Designing a minibinder against a tRNA-binding protein

The site on this tRNA-binding protein is built largely from β-strands and their adjoining loops, where nonpolar side chains lie among backbone amides, serines and charged groups. A binder has to cover the greasy surface while replacing the hydrogen bonds that buried polar groups would otherwise make with water. All structures and outcomes here are computed, and none is measured.

Target sequence: MDLRTGIILEVEEFSEMRKPSYKIHVDFGPVIGKLWSSAQITNYSRAQLIGRTVVGAVNLGDKTLPTGFVSQFLVLGSLDPDGTVRLLELPEGVLPGSMVA

Starting binder, 80 residues: GEEEDEEYDPQERRLALFLLRKALRRAEQEGGEEAREKVKAFKKMIRLAKKGKMRRIKRAQRAFAARFGERVPFAVNAYS

Computed backbone of the complex, before any changes:
């Protein structure tokens, strides 16, 4: 499992999905590059997401969804007691493409 | 029985199992009564993840957070 940090560059609505979702474009640094995925994180606004550092599993391979969208990584989060999705919080100064152990 | 949640993608389940097993190993290294209770909770979540029971895992994660004040990481991607 290869877990890396990345910065969200773009957030798009993903209306083709049955559950509320975004498409997210994430910069994982110069070695890995920029990858697309989708996530059920519409409890965040686009303004809260753009520029945010996230953790992604980048070695699971691509998956082409029935919509035609190609997902290139899985983003990590957690659930609060009330079921709210929270993206992982990272220390200040973490660079894109950093390994997460 | 209760209604089944929708099936989950094999990649999401693979990542969930990896994260839960990592959390289990950390709890086993902590030692003490609280750590033993965390170990039981993580083993339950691993069993549920192997069965693909997403609603049950989410319930267990919420109960874990309430009991221990800690969250369990999981894959957030949606493929359905």
């Amino acid at each position: 499992m290869d877990l890396r940090t990345g910065i969200i560059l773009e957030v798009e609505e993903f209306s083709e999905m049955r559950k509320p979702s975004y498409k997210i474009h994430v910069d994982f640094g110069p070695v890995i590059g920029k990858l697309w995925s989708s996530a059920q994180i519409t409890n965040y606004s686009r303004a809260q997401l753009i520029g945010r550092t996230v953790v992604g599993a980048v070695n699971l391979g691509d998956k082409t969804l029935p919509t035609g969208f190609v997902s290139q990584f899985l983003v990590l989060g957690s659930l609060d007691p009330d079921g709210t999705v929270r993206l992982l919080e990272l220390p200040e100064g973490v660079l894109p493409g950093s390994m997460v152990a | 029985g209760e209604e089944e949640d929708e099936e989950y993608d094999p990649q999401e389940r693979r990542l969930a199992l990896f994260l839960l097993r990592k959390a289990l190993r950390r709890a086993e290294q902590e030692g003490g009564e609280e750590a033993r209770e965390k170990v039981k909770a993580f083993k339950k979540m691993i069993r549920l993840a192997k069965k693909g029971k997403m609603r049950r895992i989410k319930r267990a994660q919420r109960a874990f957070a309430a009991r221990f004040g800690e969250r369990v990481p999981f894959a957030v991607n949606a493929y359905s």

In the starting model, binder helix 1 lies against target M1, L60, L74 and L76, and helix 3 meets target L79 and P81. The binder's C-terminal loop runs along the target strand carrying V75 and G77. Each step mutates the binder and is compared with the baseline, the best design so far.

Step 1 is R26→L/V76→Y. R26, in helix 1, has no steady partner, while loop residue V76 pairs its backbone with target V75 and rests against target A39, L76, G77 and V85. Taken alone, this variant is predicted to bind less tightly than the baseline, and is dropped. It cannot be placed reliably on the target, so crowding by the tyrosine ring is only a guess.

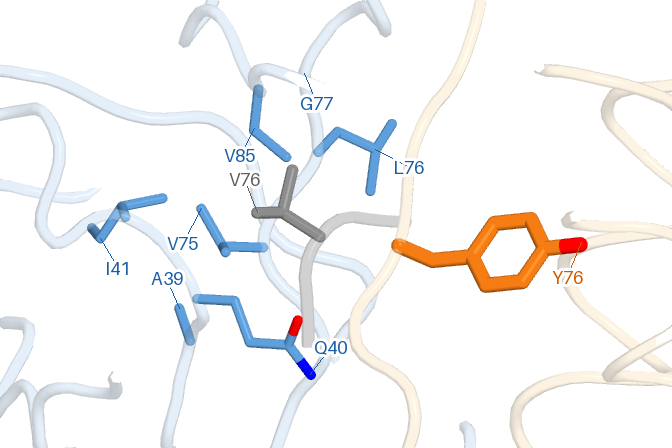
V76→Y, with the old side chain in gray, the new one in orange and target residues, including A39, V75, G77 and V85, in blue. In every panel, a dashed line is a polar contact in that particular model; the text goes by what most predictions agree on, which may be fewer bonds.

Step 2 is R71→Y, at a loop arginine that touches target S78 and forms a salt bridge with target D80. Here is the call: predicted binding is sharply up, and this becomes the baseline. The tyrosine hydrogen-bonds to target D80 and lies against target S78, L79 and R86. Binder R62 and A78 also gain hydrogen bonds to the target backbone, so the benefit may come partly from better seating of the surrounding segments.

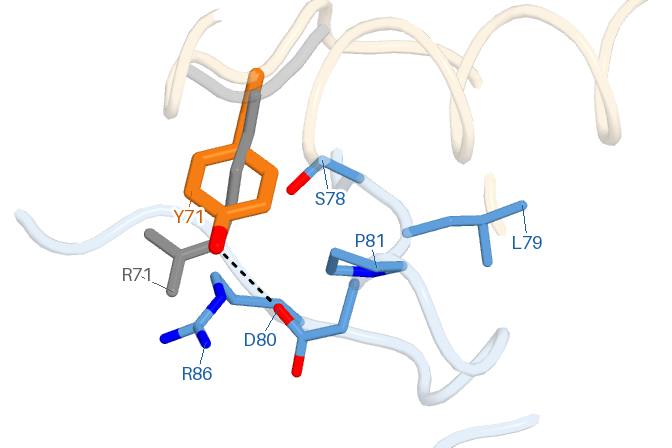
R71→Y beside target S78, L79, D80 and R86.

Step 3 is A65→F/P73→I/Y79→I. A65, in helix 3, touches target P81; in the loop, P73 grazes target L76, G77 and L88, and Y79 rests on target K63 and L65. The variant's affinity is estimated to be close to that of the baseline, which stays. F65 still meets target P81 and I73 makes fuller contact, but I79 hardly reaches the target. Gains and losses may cancel.

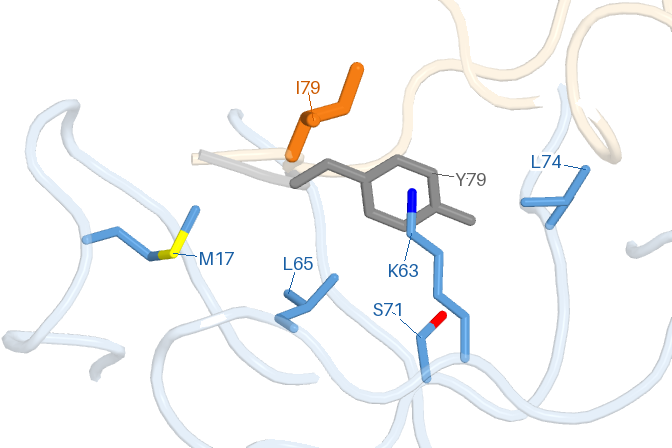
Y79→I near target M17, K63 and L65.

Step 4 is R62→M/A66→L, both in helix 3. R62 lies across target L79 and P81 to G83, hydrogen-bonding to the backbone of target P81 and D82, while A66 touches target P81. The predicted annotation is affinity-reducing, and neither mutation is kept. The packing partners remain, but methionine cannot donate arginine's hydrogen bonds. That loss, or leucine's bulk, could be responsible.

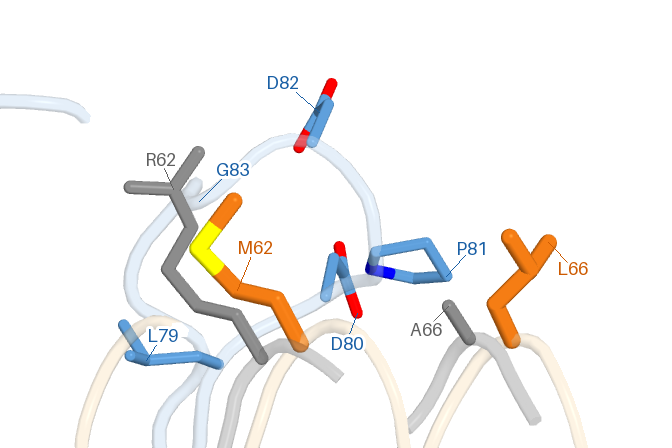
R62→M/A66→L against target L79 through G83.

Step 5 is K22→R/P73→V/N77→W. K22, in helix 1, skims target A101, and P73 has only its light contacts. Loop residue N77 touches target L74 and hydrogen-bonds to target S37 and the backbone of target S38, F73 and V75. As modelled, this variant may well bind less tightly than the baseline, and is set aside. R22 bonds to the backbone of target A101 and V73 meets target L76 and L88, but W77 trades the asparagine's network for a backbone pairing with target Q40. That trade is a plausible cause, though not isolated here.

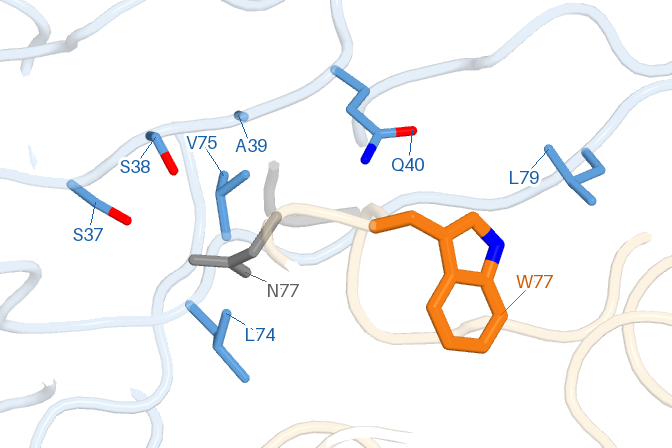
N77→W among target S37, S38, Q40, L74 and V75.

Step 6 is F74→S. This loop phenylalanine covers target G77, S78 and L79 and pairs its backbone with target G77. The call is that predicted binding is flat, so the baseline keeps F74. Serine gives up the ring's packing but retains the backbone bond, suggesting that the main chain does the useful work here.

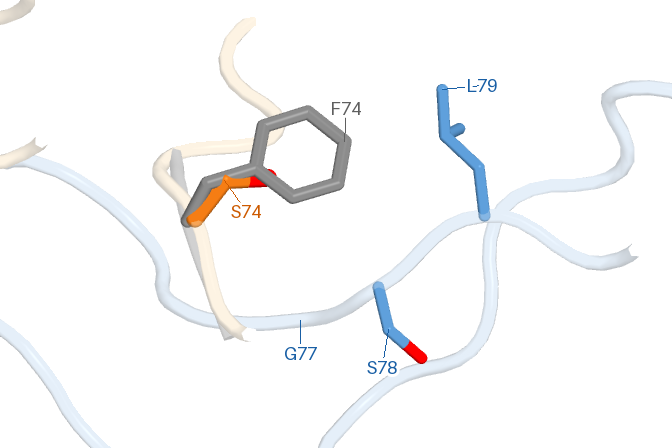
F74→S alongside target G77, S78 and L79.

Step 7 is Y71→P/P73→I. Y71 contacts target S78, L79, D80 and R86, while P73 only brushes target L76, G77 and L88. Affinity is estimated to be higher than that of the baseline, and both mutations are carried forward. I73 settles against target L76 and L88, whereas P71 keeps just a faint contact with target S78. Isoleucine may bury more nonpolar surface and proline may stiffen the loop. I73 was also in the neutral step 3, so it cannot take the credit alone.

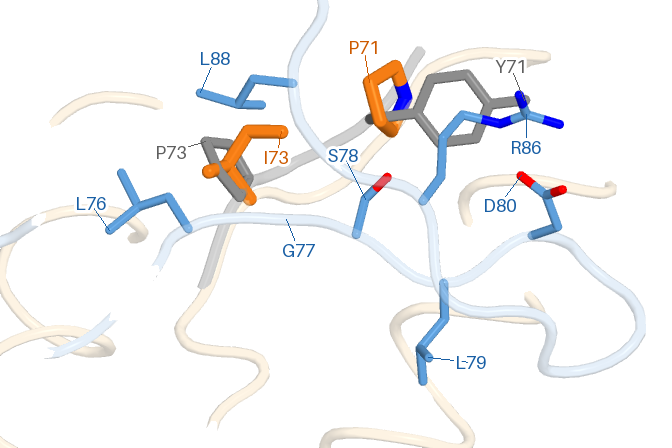
Y71→P/P73→I with target L76, S78, D80 and L88.

Step 8 is A65→F/F74→S/Y79→I. A65 touches target P81, F74 covers target G77 to L79, and Y79 lies against target K63, L65, S71 and L74. The computed annotation is affinity-enhancing, and all three enter the baseline. F65 spans target D80 and P81, S74 holds the backbone bond, and I79 just reaches target M17 and L65. The new ring may help, but the contacts do not explain why mutations from the neutral steps 3 and 6 pay off in this combination.

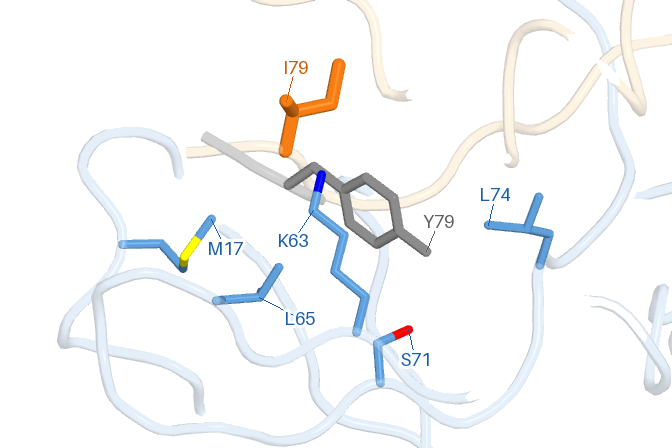
Y79→I with target M17, K63, L65, S71 and L74.

Step 9 is R14→F/V76→A. R14, in helix 1, leans on target L60, and V76 sits among target V75, G77, S78 and V85. Taken alone, this variant is expected to bind less tightly than the baseline, and is dropped. F14 adds contact with target M1, while A76 retains only its backbone bond to target V75. Alanine probably leaves space unfilled, although F14 may share the blame.

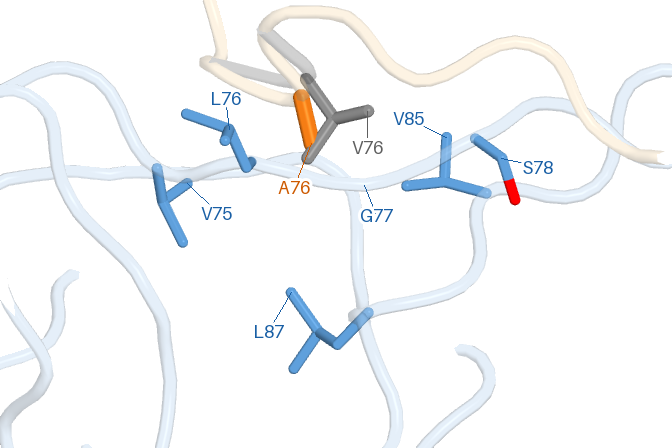
V76→A facing target V75, G77, S78 and V85.

Step 10 is L19→K/K58→R/A78→V. L19, in helix 1, touches target L76, and K58, in helix 3, touches target L79. Loop residue A78 pairs its backbone with target S38 and fits against target S38 and A39. Here is the call: predicted binding is steeply down, and the baseline stands. No dependable bound arrangement emerges. A charge against target L76, or a branched side chain in alanine's place, could each be disruptive.

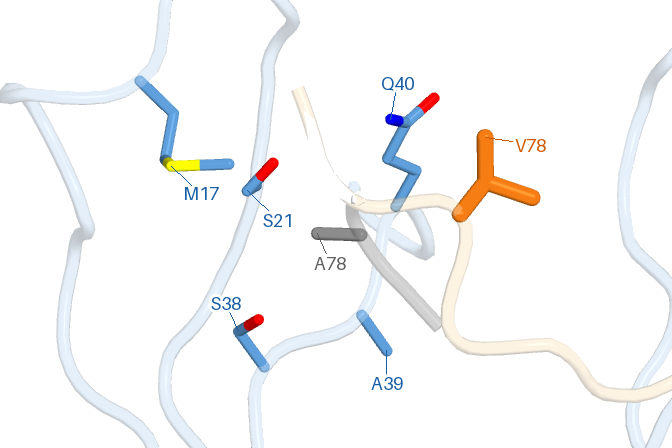
A78→V near target S38, A39 and Q40.

Step 11 is V76→Y/S80→Q. V76 nestles against target V75, G77, S78 and V85, while the terminal S80 grazes target M17 and R18. Affinity is estimated to be far lower than that of the baseline, so neither is kept. Q80 remains peripheral. Y76 retains the backbone bond, but its packing leaves target V75 and extends to target L79. Together with step 1, this suggests that tyrosine fits poorly in the valine's space.

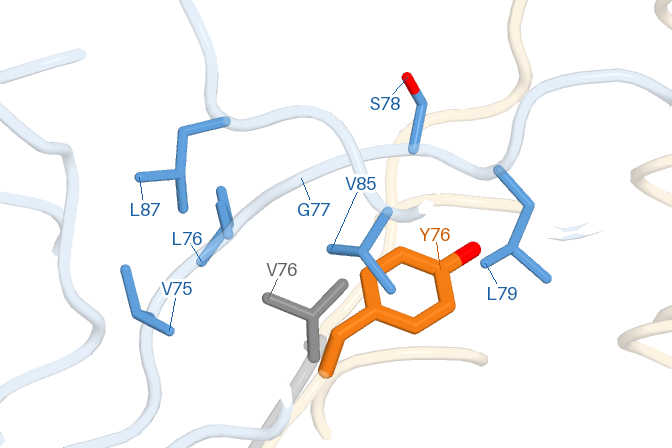
V76→Y among target V75, G77, S78, L79 and V85.

Step 12 is E37→K/P71→H/S74→V. E37, in helix 2, has no lasting target contact, P71 skims target S78, and S74 pairs with target G77. The predicted annotation is strongly affinity-reducing, and the variant is discarded. K37 finds no partner, H71 touches target S78 and bonds to target D80, and V74 keeps the pairing. Binder F65 loses contact with target D80, and binder A66 with target P81. Helix 3 may be displaced, but the contacts leave the size of the drop unexplained.

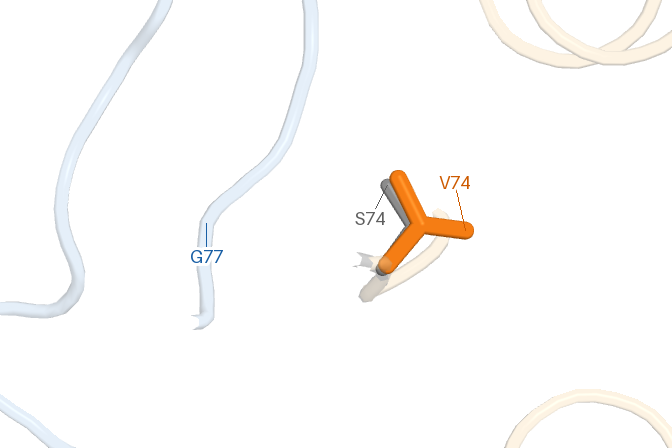
S74→V opposite target G77.

Step 13 is L15→E/S74→V/N77→L. L15, in helix 1, sits against target M1, A57 and L74, and S74 pairs with target G77. N77 bonds to target S37 and the backbone of target F73 and V75. As modelled, the variant may well bind far less tightly than the baseline, and is dropped. Its position on the target is uncertain. Putting charge on a nonpolar patch and removing a hydrogen-bonding amide are both likely costs, and V74, shared with step 12, is also suspect.

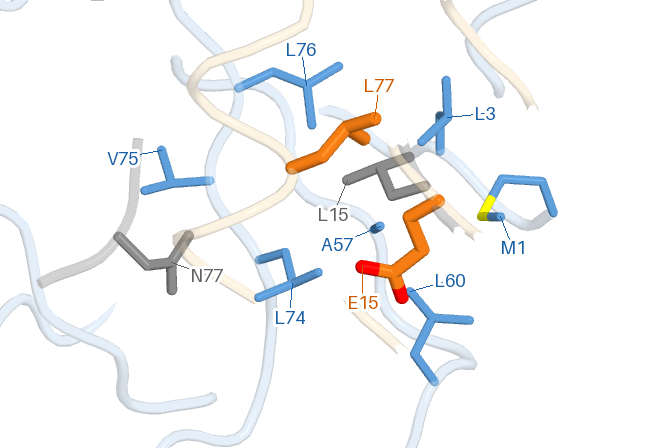
L15→E/N77→L, laid onto the earlier design's pose, with target M1, A57, L74 and V75.

Step 14 is N77→V alone, at the asparagine that bonds to target S37, F73 and V75. The call is that predicted binding is down, so N77 stays. Valine makes only glancing contacts, and binder A78 loses its backbone bond to target S38. The amide's hydrogen bonds probably hold this stretch of loop in place.

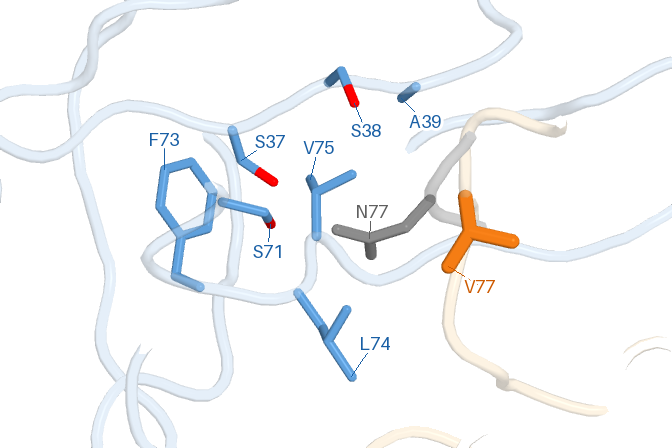
N77→V beside target S37, S38, F73 and V75.

Step 15 is Q61→Y, at a helix 3 glutamine that scarcely reaches target L79. Affinity is estimated to be close to that of the baseline, which is retained. Tyrosine makes the same marginal contact, so its larger surface apparently goes unused.

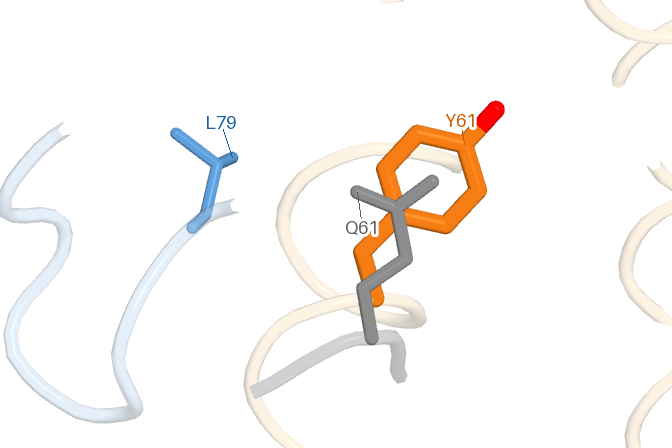
Q61→Y near target L79.

Step 16 is R62→Q, at the arginine that covers target L79 and P81 to G83 and bonds to the backbone of target P81 and D82. The computed annotation is affinity-neutral, and R62 stays. Glutamine loses target D82 but keeps the other packing and the bond to target P81. Unlike the methionine of step 4, it can still donate a hydrogen bond, which may be enough.

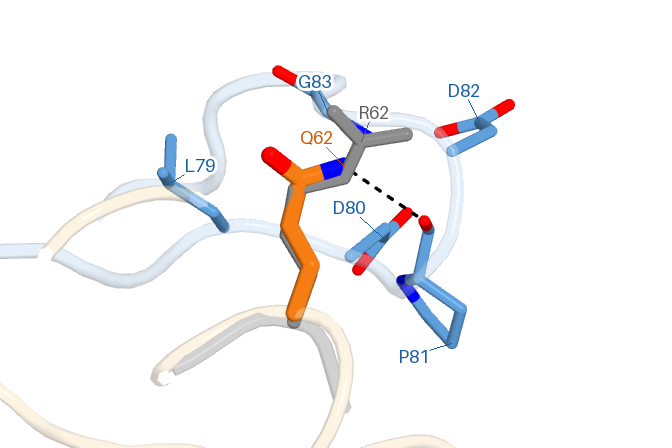
R62→Q against target L79, P81, D82 and G83.

Step 17 is E12→Y, at a helix 1 glutamate resting on target L74. Taken alone, this variant is predicted to bind about as tightly as the baseline, and is not adopted. Tyrosine only brushes target L74, while binder Q11 gains bonds to the backbone of target G61 and D62. The glutamate's contact may be minor, or its loss offset.

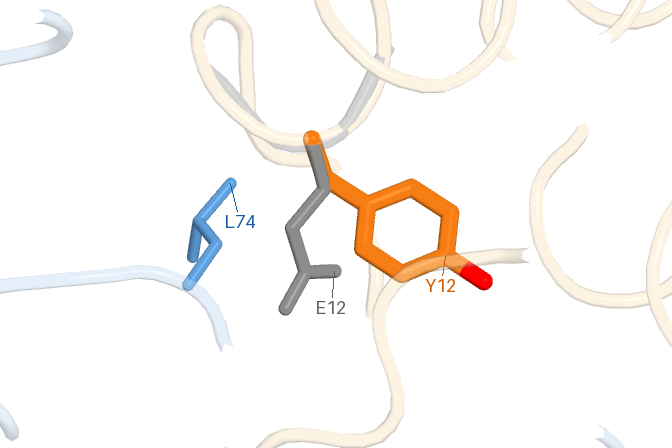
E12→Y next to target L74.

Step 18 is N77→G, at the asparagine that touches target L74 and bonds to target S37, F73 and V75. Here is the call: predicted binding is down, and the baseline holds. Glycine loses those bonds and merely skims target S38, A39 and V75. Since it adds no bulk, the missing amide is the simplest explanation common to all the replacements tried here.

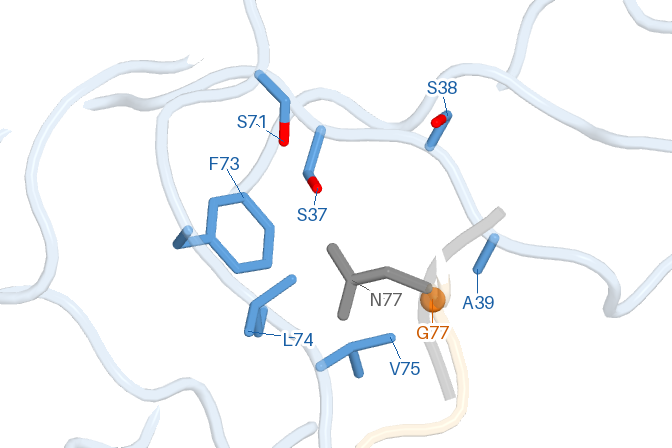
N77→G with target S37, F73, L74 and V75.

The best design overall comes from step 8. It carries A65→F/R71→P/P73→I/F74→S/Y79→I relative to the start and is predicted to bind far better, with a confidently modelled interface.

Final binder: GEEEDEEYDPQERRLALFLLRKALRRAEQEGGEEAREKVKAFKKMIRLAKKGKMRRIKRAQRAFFARFGEPVISAVNAIS

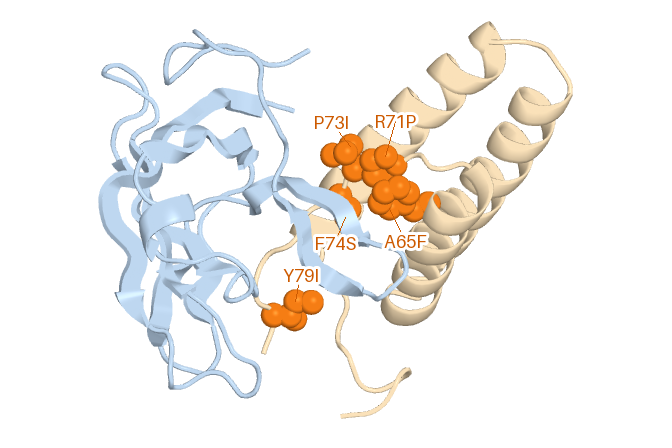
The whole final complex, with the target in pale blue, the binder in pale orange and the side chains that differ from the start as orange spheres.

The predictions favor a binder whose loop pairs backbone to backbone with the target, through binder positions 74, 76 and 78 against target G77, V75 and S38. The clearest side-chain preference is asparagine at binder 77, where single mutations lower predicted binding. Combined mutations suggest a medium nonpolar residue such as valine at 76, isoleucine at 73 together with proline at 71, and, more tentatively, alanine at 78. Serine suffices at 74.

On the binder's helices, the favored design keeps L15 and L19 against nonpolar target surface, a hydrogen-bond donor at 62 (glutamine does about as well as arginine), and F65 over target P81. Tyrosine at binder 12 or 61 brings no predicted gain. The predictions argue against removing the amide at 77 and, with less certainty about individual causes, against tyrosine or alanine at 76, charge at 15 or 19, valine at 74 or 78, and methionine at 62 combined with leucine at 66.